# Mutating a nanobody against a MazG-like protein

The target is a bacterial NTP pyrophosphohydrolase MazG-like domain-containing protein.

Target sequence: MSLDELGQRAMSIHALYDRMNLHERGRVWTREEFMLGFVGDVGDLAKLVMAQEGARKARGGPDALDHELADCLWSVLVIAKLYGVDLEAAFHRTMTELEHVIASKIPCERD

Starting nanobody, numbered sequentially along the chain: EVQLLESGGGLVQPGGSLRLSCAASGFDDIYYEMSWVRQAPGKGPEWVSGIIGALGSTYYADSVKGRFTISRDNSKNTLYLQMNSLRAEDTAVYYCAKSRMRKGYYEEDYRGQGTLVTVSS

Predicted starting complex, target first:
Amino acid sequence: MSLDELGQRAMSIHALYDRMNLHERGRVWTREEFMLGFVGDVGDLAKLVMAQEGARKARGGPDALDHELADCLWSVLVIAKLYGVDLEAAFHRTMTELEHVIASKIPCERD
Amino acid sequence: EVQLLESGGGLVQPGGSLRLSCAASGFDDIYYEMSWVRQAPGKGPEWVSGIIGALGSTYYADSVKGRFTISRDNSKNTLYLQMNSLRAEDTAVYYCAKSRMRKGYYEEDYRGQGTLVTVSS
Repeated sequence: MSLDELGQRAMSIHALYDRMNLHERGRVWTREEFMLGFVGDVGDLAKLVMAQEGARKARGGPDALDHELADCLWSVLVIAKLYGVDLEAAFHRTMTELEHVIASKIPCERD
Repeated sequence: EVQLLESGGGLVQPGGSLRLSCAASGFDDIYYEMSWVRQAPGKGPEWVSGIIGALGSTYYADSVKGRFTISRDNSKNTLYLQMNSLRAEDTAVYYCAKSRMRKGYYEEDYRGQGTLVTVSS
């Protein structure tokens, strides 16, 4: 499944959240509010990663990390669609540039 | 621990005013909504007004627009609701609530004990 297809599915869920917020609060989220929600989700992901690597058990059962990763991906996909970013193309361009920059800093790099 | 403590409720005549306060403590992030939710006798909870922590944006239910004003004093970590032109239908227990921001919606995490507002002749 392409990133564009995943983005389309992500936007259908975003539309459901808009409908829920409109019903419950009389308005939809602004892009700024959405971004704050995403930063909060990243904070939750950080806590789950720390729990996975520490002595303490994470809350939310065995699938909590998978769920939170999916939530973060959902947010990135939605933001890309809201701003008209071709996420797959942007990702490939960025990775290609990073490979070049990083390889130039490794003394014996041949490949 | 998060603590939310409301005060300022009481008996008031129609057309009168009250100011509710909510002392908030135990927060360590800014990705939330602080809100007032009210529950009239025999009715379900109704969201009244909210303020977005990081943005300072304020929002109101249609039933209270133009009459109620939400505000926050960051130096005292206190949320306020100024209620003017009160009506009998505003009679309810008013709760201060904190909702976390997740993906595309607000999810209530904490709610205070509530303060009773009675609007009656």

All structures here are computer models, and every effect on binding is predicted from them rather than measured.

## 1. Ile52→Arg

The first variant carries Ile52→Arg in CDR2, and predicted binding is essentially unchanged. Isoleucine only grazes the target's Glu33 and Leu36, whereas arginine forms a salt bridge with that glutamate. However, binder Ala54 and Leu55 lose contact with Leu36, and binder Tyr106 loses a hydrogen bond to target Arg27, which may cancel the gain. The starting design remains the template for the next mutations.

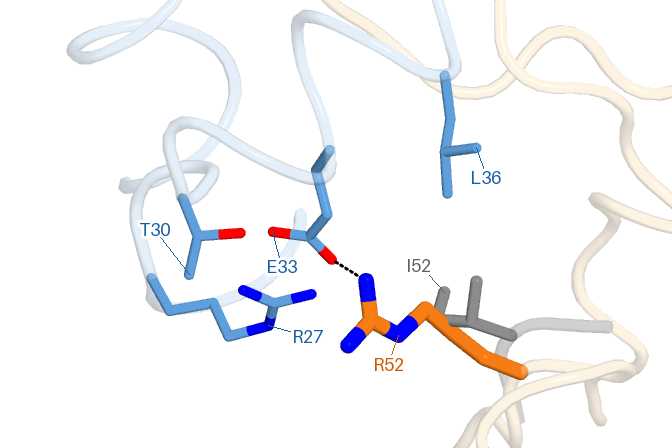
Ile52→Arg near target Glu33 and Leu36, with the old side chain in gray, the new one in orange and target residues in blue. In every panel, a dashed line is a polar contact in that particular model; the description keeps to bonds found in a majority of the models.

## 2. Tyr31→Asn and Ala54→Tyr

With Tyr31→Asn in CDR1 and Ala54→Tyr in CDR2, the nanobody is expected to be a stronger binder. Both positions still rest on target Leu36, although Asn31 gives up target Val39. Elsewhere, binder Arg102 gains contact with target Gly40, and binder Tyr106 loses its hydrogen bond to target Glu33. Tyrosine may cover the hydrophobic Leu36 better than alanine, but neither mutation is tested alone. Both enter the template.

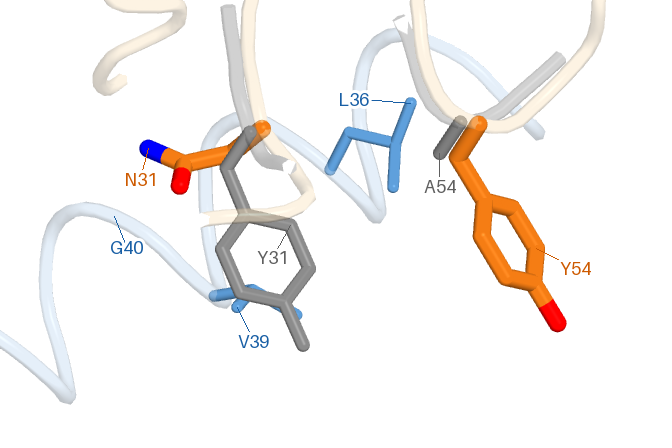
Tyr31→Asn and Ala54→Tyr beside target Leu36, Val39 and Gly40.

## 3. Arg102→Phe

Arg102→Phe in CDR3 is predicted to weaken binding. Arginine forms salt bridges with an acidic cluster on the target: Asp41, Asp44, Glu68 and Asp71. The uncharged ring can replace none of them and only skims the surface, suggesting that this site favors positive charge. Arg102 stays.

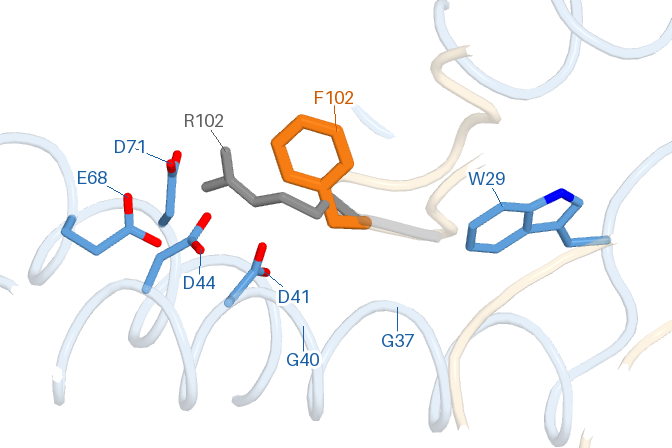
Arg102→Phe with target Asp41, Asp44, Glu68 and Asp71.

## 4. Leu55→Asn, Tyr105→Arg and Tyr106→His

This variant combines Leu55→Asn in CDR2 with Tyr105→Arg and Tyr106→His in CDR3, and it scores below the template. Leu55 lies against target Glu32 and Leu36, while the polar asparagine finds no lasting partner. Arg105 still meets target Tyr17 and Met20. His106 stays on target Arg25 and Trp29 but lacks the hydrogen bond to Arg27. Binder Met101 and Arg102 also lose some packing, so the cost may be spread across the interface. None of these mutations is kept.

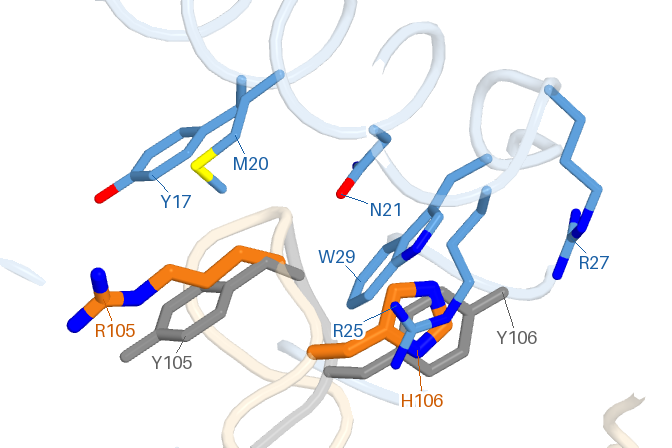
Tyr105→Arg and Tyr106→His among target Tyr17, Met20, Arg25, Arg27 and Trp29.

## 5. Ser99→Glu

The predicted effect of Ser99→Glu in CDR3 is positive. Serine hardly reaches target Arg25, but the longer, negatively charged glutamate forms a salt bridge with it, a likely source of the gain. Binder Asn31 also picks up target Val39 and Gly40, and binder Tyr59 settles against target Glu33. This variant becomes the template.

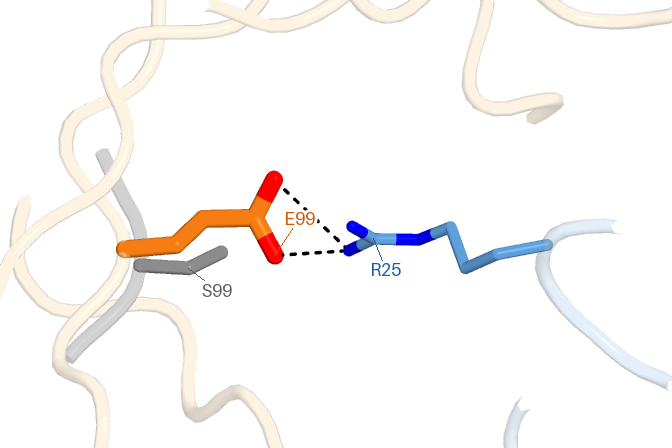
Ser99→Glu next to target Arg25.

## 6. Tyr59→Arg and Met101→Leu

When Tyr59→Arg in CDR2 is paired with Met101→Leu in CDR3, predicted binding is greatly reduced. In the template, Tyr59 contacts target Arg27 and Glu33, while Met101 fits against target Trp29, Glu33 and Leu36. The variant cannot be placed reliably on the target, so its contacts are unknown. Repulsion from Arg27 or a poor fit of the branched leucine could contribute. The template is retained.

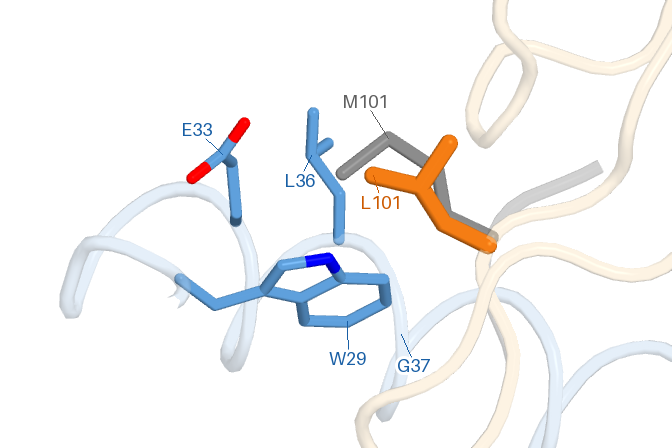
Met101→Leu with target Trp29, Glu33, Leu36 and Gly37.

## 7. Tyr106→Phe

Tyr106→Phe removes a hydroxyl group from CDR3 and is predicted to strengthen binding. The ring still lies against target Arg25 and Trp29, but the hydrogen bonds to Arg27 and Trp29 disappear. Binder Tyr59 also loses its hold on target Glu33, and binder Arg102 its packing against target Asp44. These losses do not explain the gain. One possibility is that the hydroxyl's bonds fail to repay the cost of taking it out of water. Phe106 is carried forward.

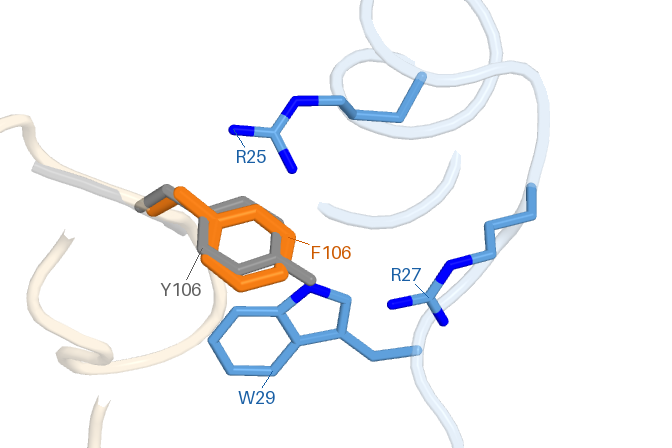
Tyr106→Phe beside target Arg25, Arg27 and Trp29.

## 8. Tyr59→Arg and Gly104→Phe

The variant with Tyr59→Arg in CDR2 and Gly104→Phe in CDR3 is expected to be a much weaker binder. Beforehand, Tyr59 leans on target Arg27, and the Gly104 backbone hydrogen-bonds to target Asn21. Afterward, the model offers no trustworthy arrangement of the complex. Arg59 is suspect because variant 6 shares it, but a large ring in place of glycine could also disrupt the loop. Neither mutation is adopted.

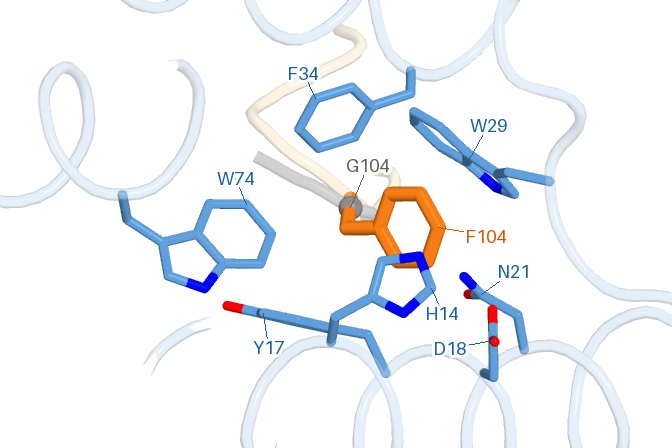
Gly104→Phe among target Tyr17, Asn21, Trp29, Phe34 and Trp74.

## 9. Lys103→Phe

Lys103→Phe in CDR3 scores far below the template. Lysine contacts target Tyr17 and Trp74, forms a salt bridge with Asp71, and hydrogen-bonds through its backbone to Gly37 and Asp41. Phenylalanine reaches a largely hydrophobic patch that includes target Phe34, Phe38, Trp74, Val78 and Ile79. It keeps the Gly37 bond but loses the links to Asp41 and Asp71. The new packing looks chemically suitable, yet accommodating the ring may pull the backbone out of position. Lys103 remains in the template.

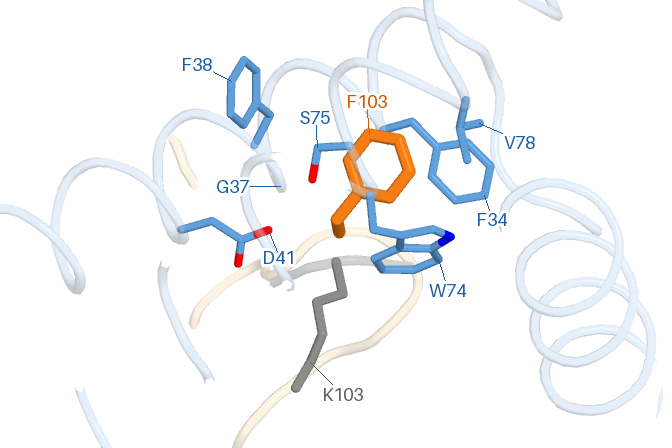
Lys103→Phe with target Phe34, Gly37, Phe38, Asp41, Trp74 and Val78.

## 10. Tyr59→Phe, Gly104→Ala and Tyr105→Arg

Together, Tyr59→Phe, Gly104→Ala and Tyr105→Arg have a strongly negative predicted effect. In CDR2, Phe59 adds contacts with target Trp29 and Glu33. In CDR3, Ala104 keeps the bond to target Asn21 and meets Tyr17 and Phe34, while Arg105 retains target Tyr17 but loses Met20. The backbone hydrogen bond between binder Lys103 and target Gly37 also breaks. Even a methyl group at position 104 may displace the loop, though the mutations cannot be judged separately. All are discarded.

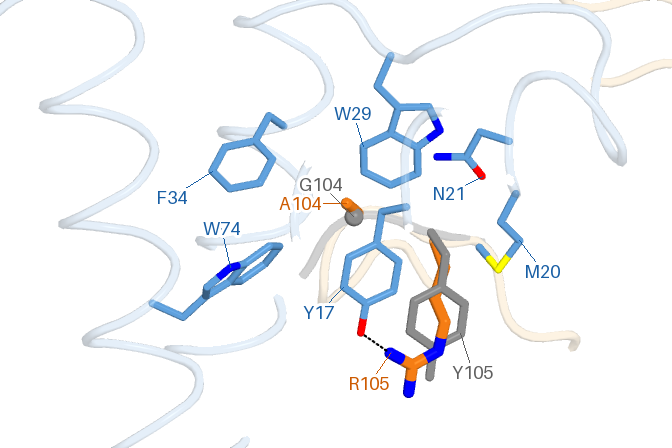
Gly104→Ala and Tyr105→Arg near target Tyr17, Met20, Asn21 and Phe34.

## 11. Tyr54→Phe, Lys103→Gly and Tyr105→Gly

After Tyr54→Phe, Lys103→Gly and Tyr105→Gly, predicted binding is about the same. Phe54 still covers target Leu36, while Gly105 only brushes target Tyr17 and Met20. Gly103 sheds all the lysine's side-chain contacts, including the salt bridge, but preserves the backbone bonds to target Gly37 and Asp41. This stretch of CDR3 seems to depend more on its backbone than on its side chains. The template does not change.

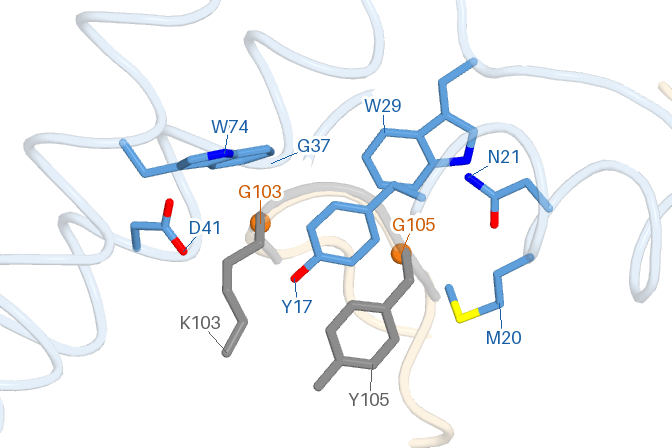
Lys103→Gly and Tyr105→Gly with target Tyr17, Met20, Gly37 and Asp41.

## 12. Asp28→Thr, Glu33→Met and Lys103→Gly

Here Asp28→Thr and Glu33→Met in the binder's CDR1 accompany Lys103→Gly, and predicted binding is improved. Position 28 has no stable target contact before or after. Met33 gives up a salt bridge with target Arg25, and Gly103 again keeps only its backbone bonds. The new contacts appear in CDR2, where Leu55 packs against target Glu33, Ser57 hydrogen-bonds to it, and the Thr58 backbone bonds to target Arg27. The nanobody may sit more favorably, but the same contacts arise in variant 10, so they are not a full explanation. All three mutations join the template, with their individual contributions unresolved.

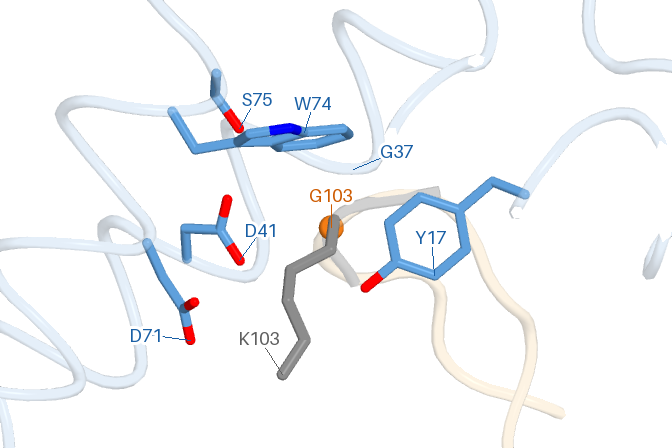
Lys103→Gly among target Tyr17, Gly37, Asp41, Asp71 and Trp74.

## 13. Asn31→Gly and Phe106→Tyr

Combining Asn31→Gly with Phe106→Tyr is predicted to weaken binding. Asn31 touches target Leu36 and Val39, whereas glycine scarcely reaches Leu36. Tyr106 hydrogen-bonds to target Arg27, Trp29 and Glu33, while binder Leu55 and Ser57 lose their contacts with that glutamate. The outcome agrees with the preference for phenylalanine in variant 7, although lost CDR1 packing may also matter. Asn31 and Phe106 stay.

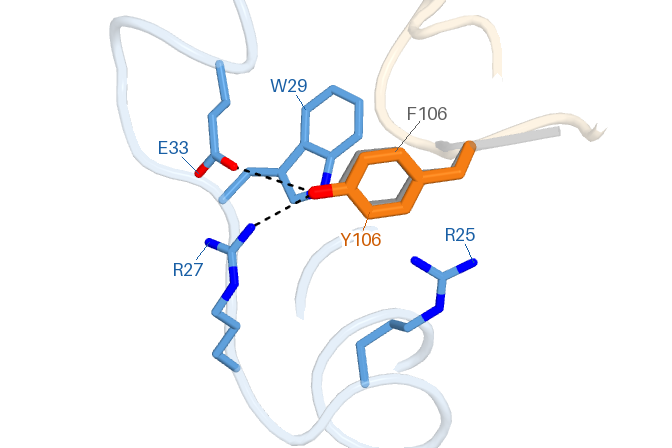
Phe106→Tyr beside target Arg25, Arg27, Trp29 and Glu33.

## 14. Gly104→Trp

With Gly104→Trp alone, predicted binding is sharply reduced. The backbone bond to target Asn21 survives, and the indole adds contacts with target Tyr17, Trp29, Phe34 and Trp74, while binder Arg102 loses target Gly40. The contacts alone do not account for so large a drop. Variants carrying alanine or phenylalanine here also fare poorly, suggesting that the loop needs glycine's small size or backbone freedom. The template keeps Gly104.

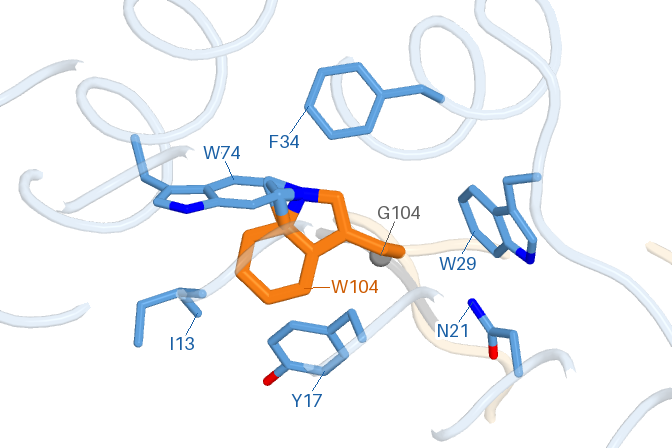
Gly104→Trp among target Tyr17, Asn21, Trp29, Phe34 and Trp74.

## 15. Tyr54→Phe

On its own, Tyr54→Phe scores about level with the template. Either ring rests on target Leu36, so the hydroxyl appears to add little at this hydrophobic contact. Tyr54 is retained.

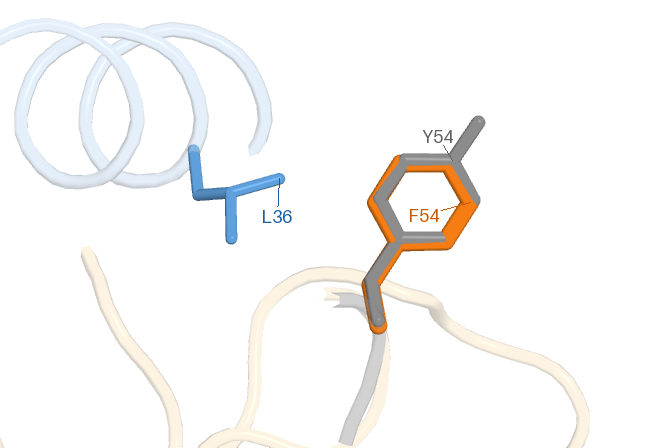
Tyr54→Phe next to target Leu36.

## 16. Tyr59→Trp

For Tyr59→Trp in CDR2, the predicted effect is negative. Tyrosine lies against target Arg25, Arg27, Trp29 and Glu33, hydrogen-bonding to Arg27 and Glu33. Tryptophan extends this packing to target Val28 but loses the Arg27 bond, and binder Arg102 slips off target Gly40. Tyrosine's size and hydroxyl placement probably suit the site better, and it stays.

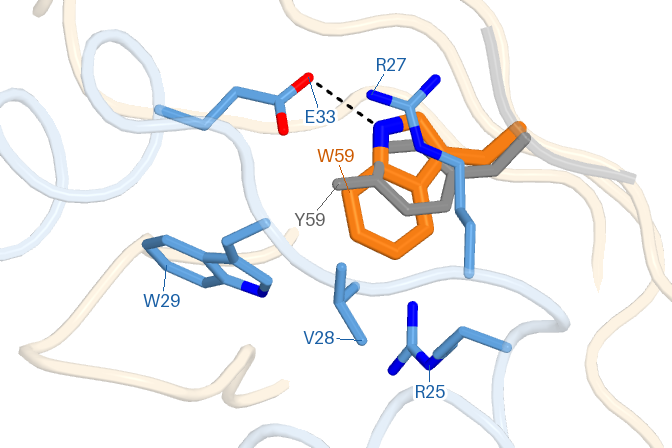
Tyr59→Trp with target Arg25, Arg27, Val28, Trp29 and Glu33.

## The final design and what the target favors

The best design is variant 12, which carries Asp28→Thr, Tyr31→Asn, Glu33→Met, Ala54→Tyr, Ser99→Glu, Lys103→Gly and Tyr106→Phe. It is expected to be a much stronger binder than the starting nanobody, and its interface is modelled with moderate confidence.

Final sequence: EVQLLESGGGLVQPGGSLRLSCAASGFTDINYMMSWVRQAPGKGPEWVSGIIGYLGSTYYADSVKGRFTISRDNSKNTLYLQMNSLRAEDTAVYYCAKERMRGGYFEEDYRGQGTLVTVSS

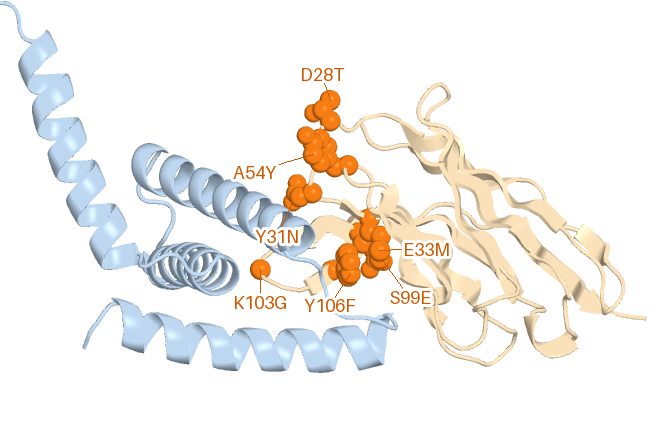
The final complex, with the target in pale blue, the binder in pale orange and side chains that differ from the start as orange spheres.

The predictions favor a CDR3 that matches the target's charges, with Glu99 facing target Arg25 and Arg102 in the acidic cluster around target Asp41 and Asp44. Binder Arg100 also pairs with Asp44, though it is never varied. Binder Met101 and Phe106 supply nonpolar packing around target Trp29, and position 106 does better without a hydroxyl. Positions 103 and 104 appear to work through backbone bonds to target Gly37, Asp41 and Asn21, and glycine suits both.

Outside CDR3, the models favor covering target Leu36 with binder Asn31, Leu55 and an aromatic ring at position 54. They also prefer tyrosine at binder position 59, where it links target Arg27 and Glu33.

The predictions argue against a bulky ring at binder position 103, a side chain at 104, loss of the charge at 102, and tryptophan or possibly arginine at 59. Extra contacts appear to be a poor trade when they disturb the fit of the CDR3 backbone.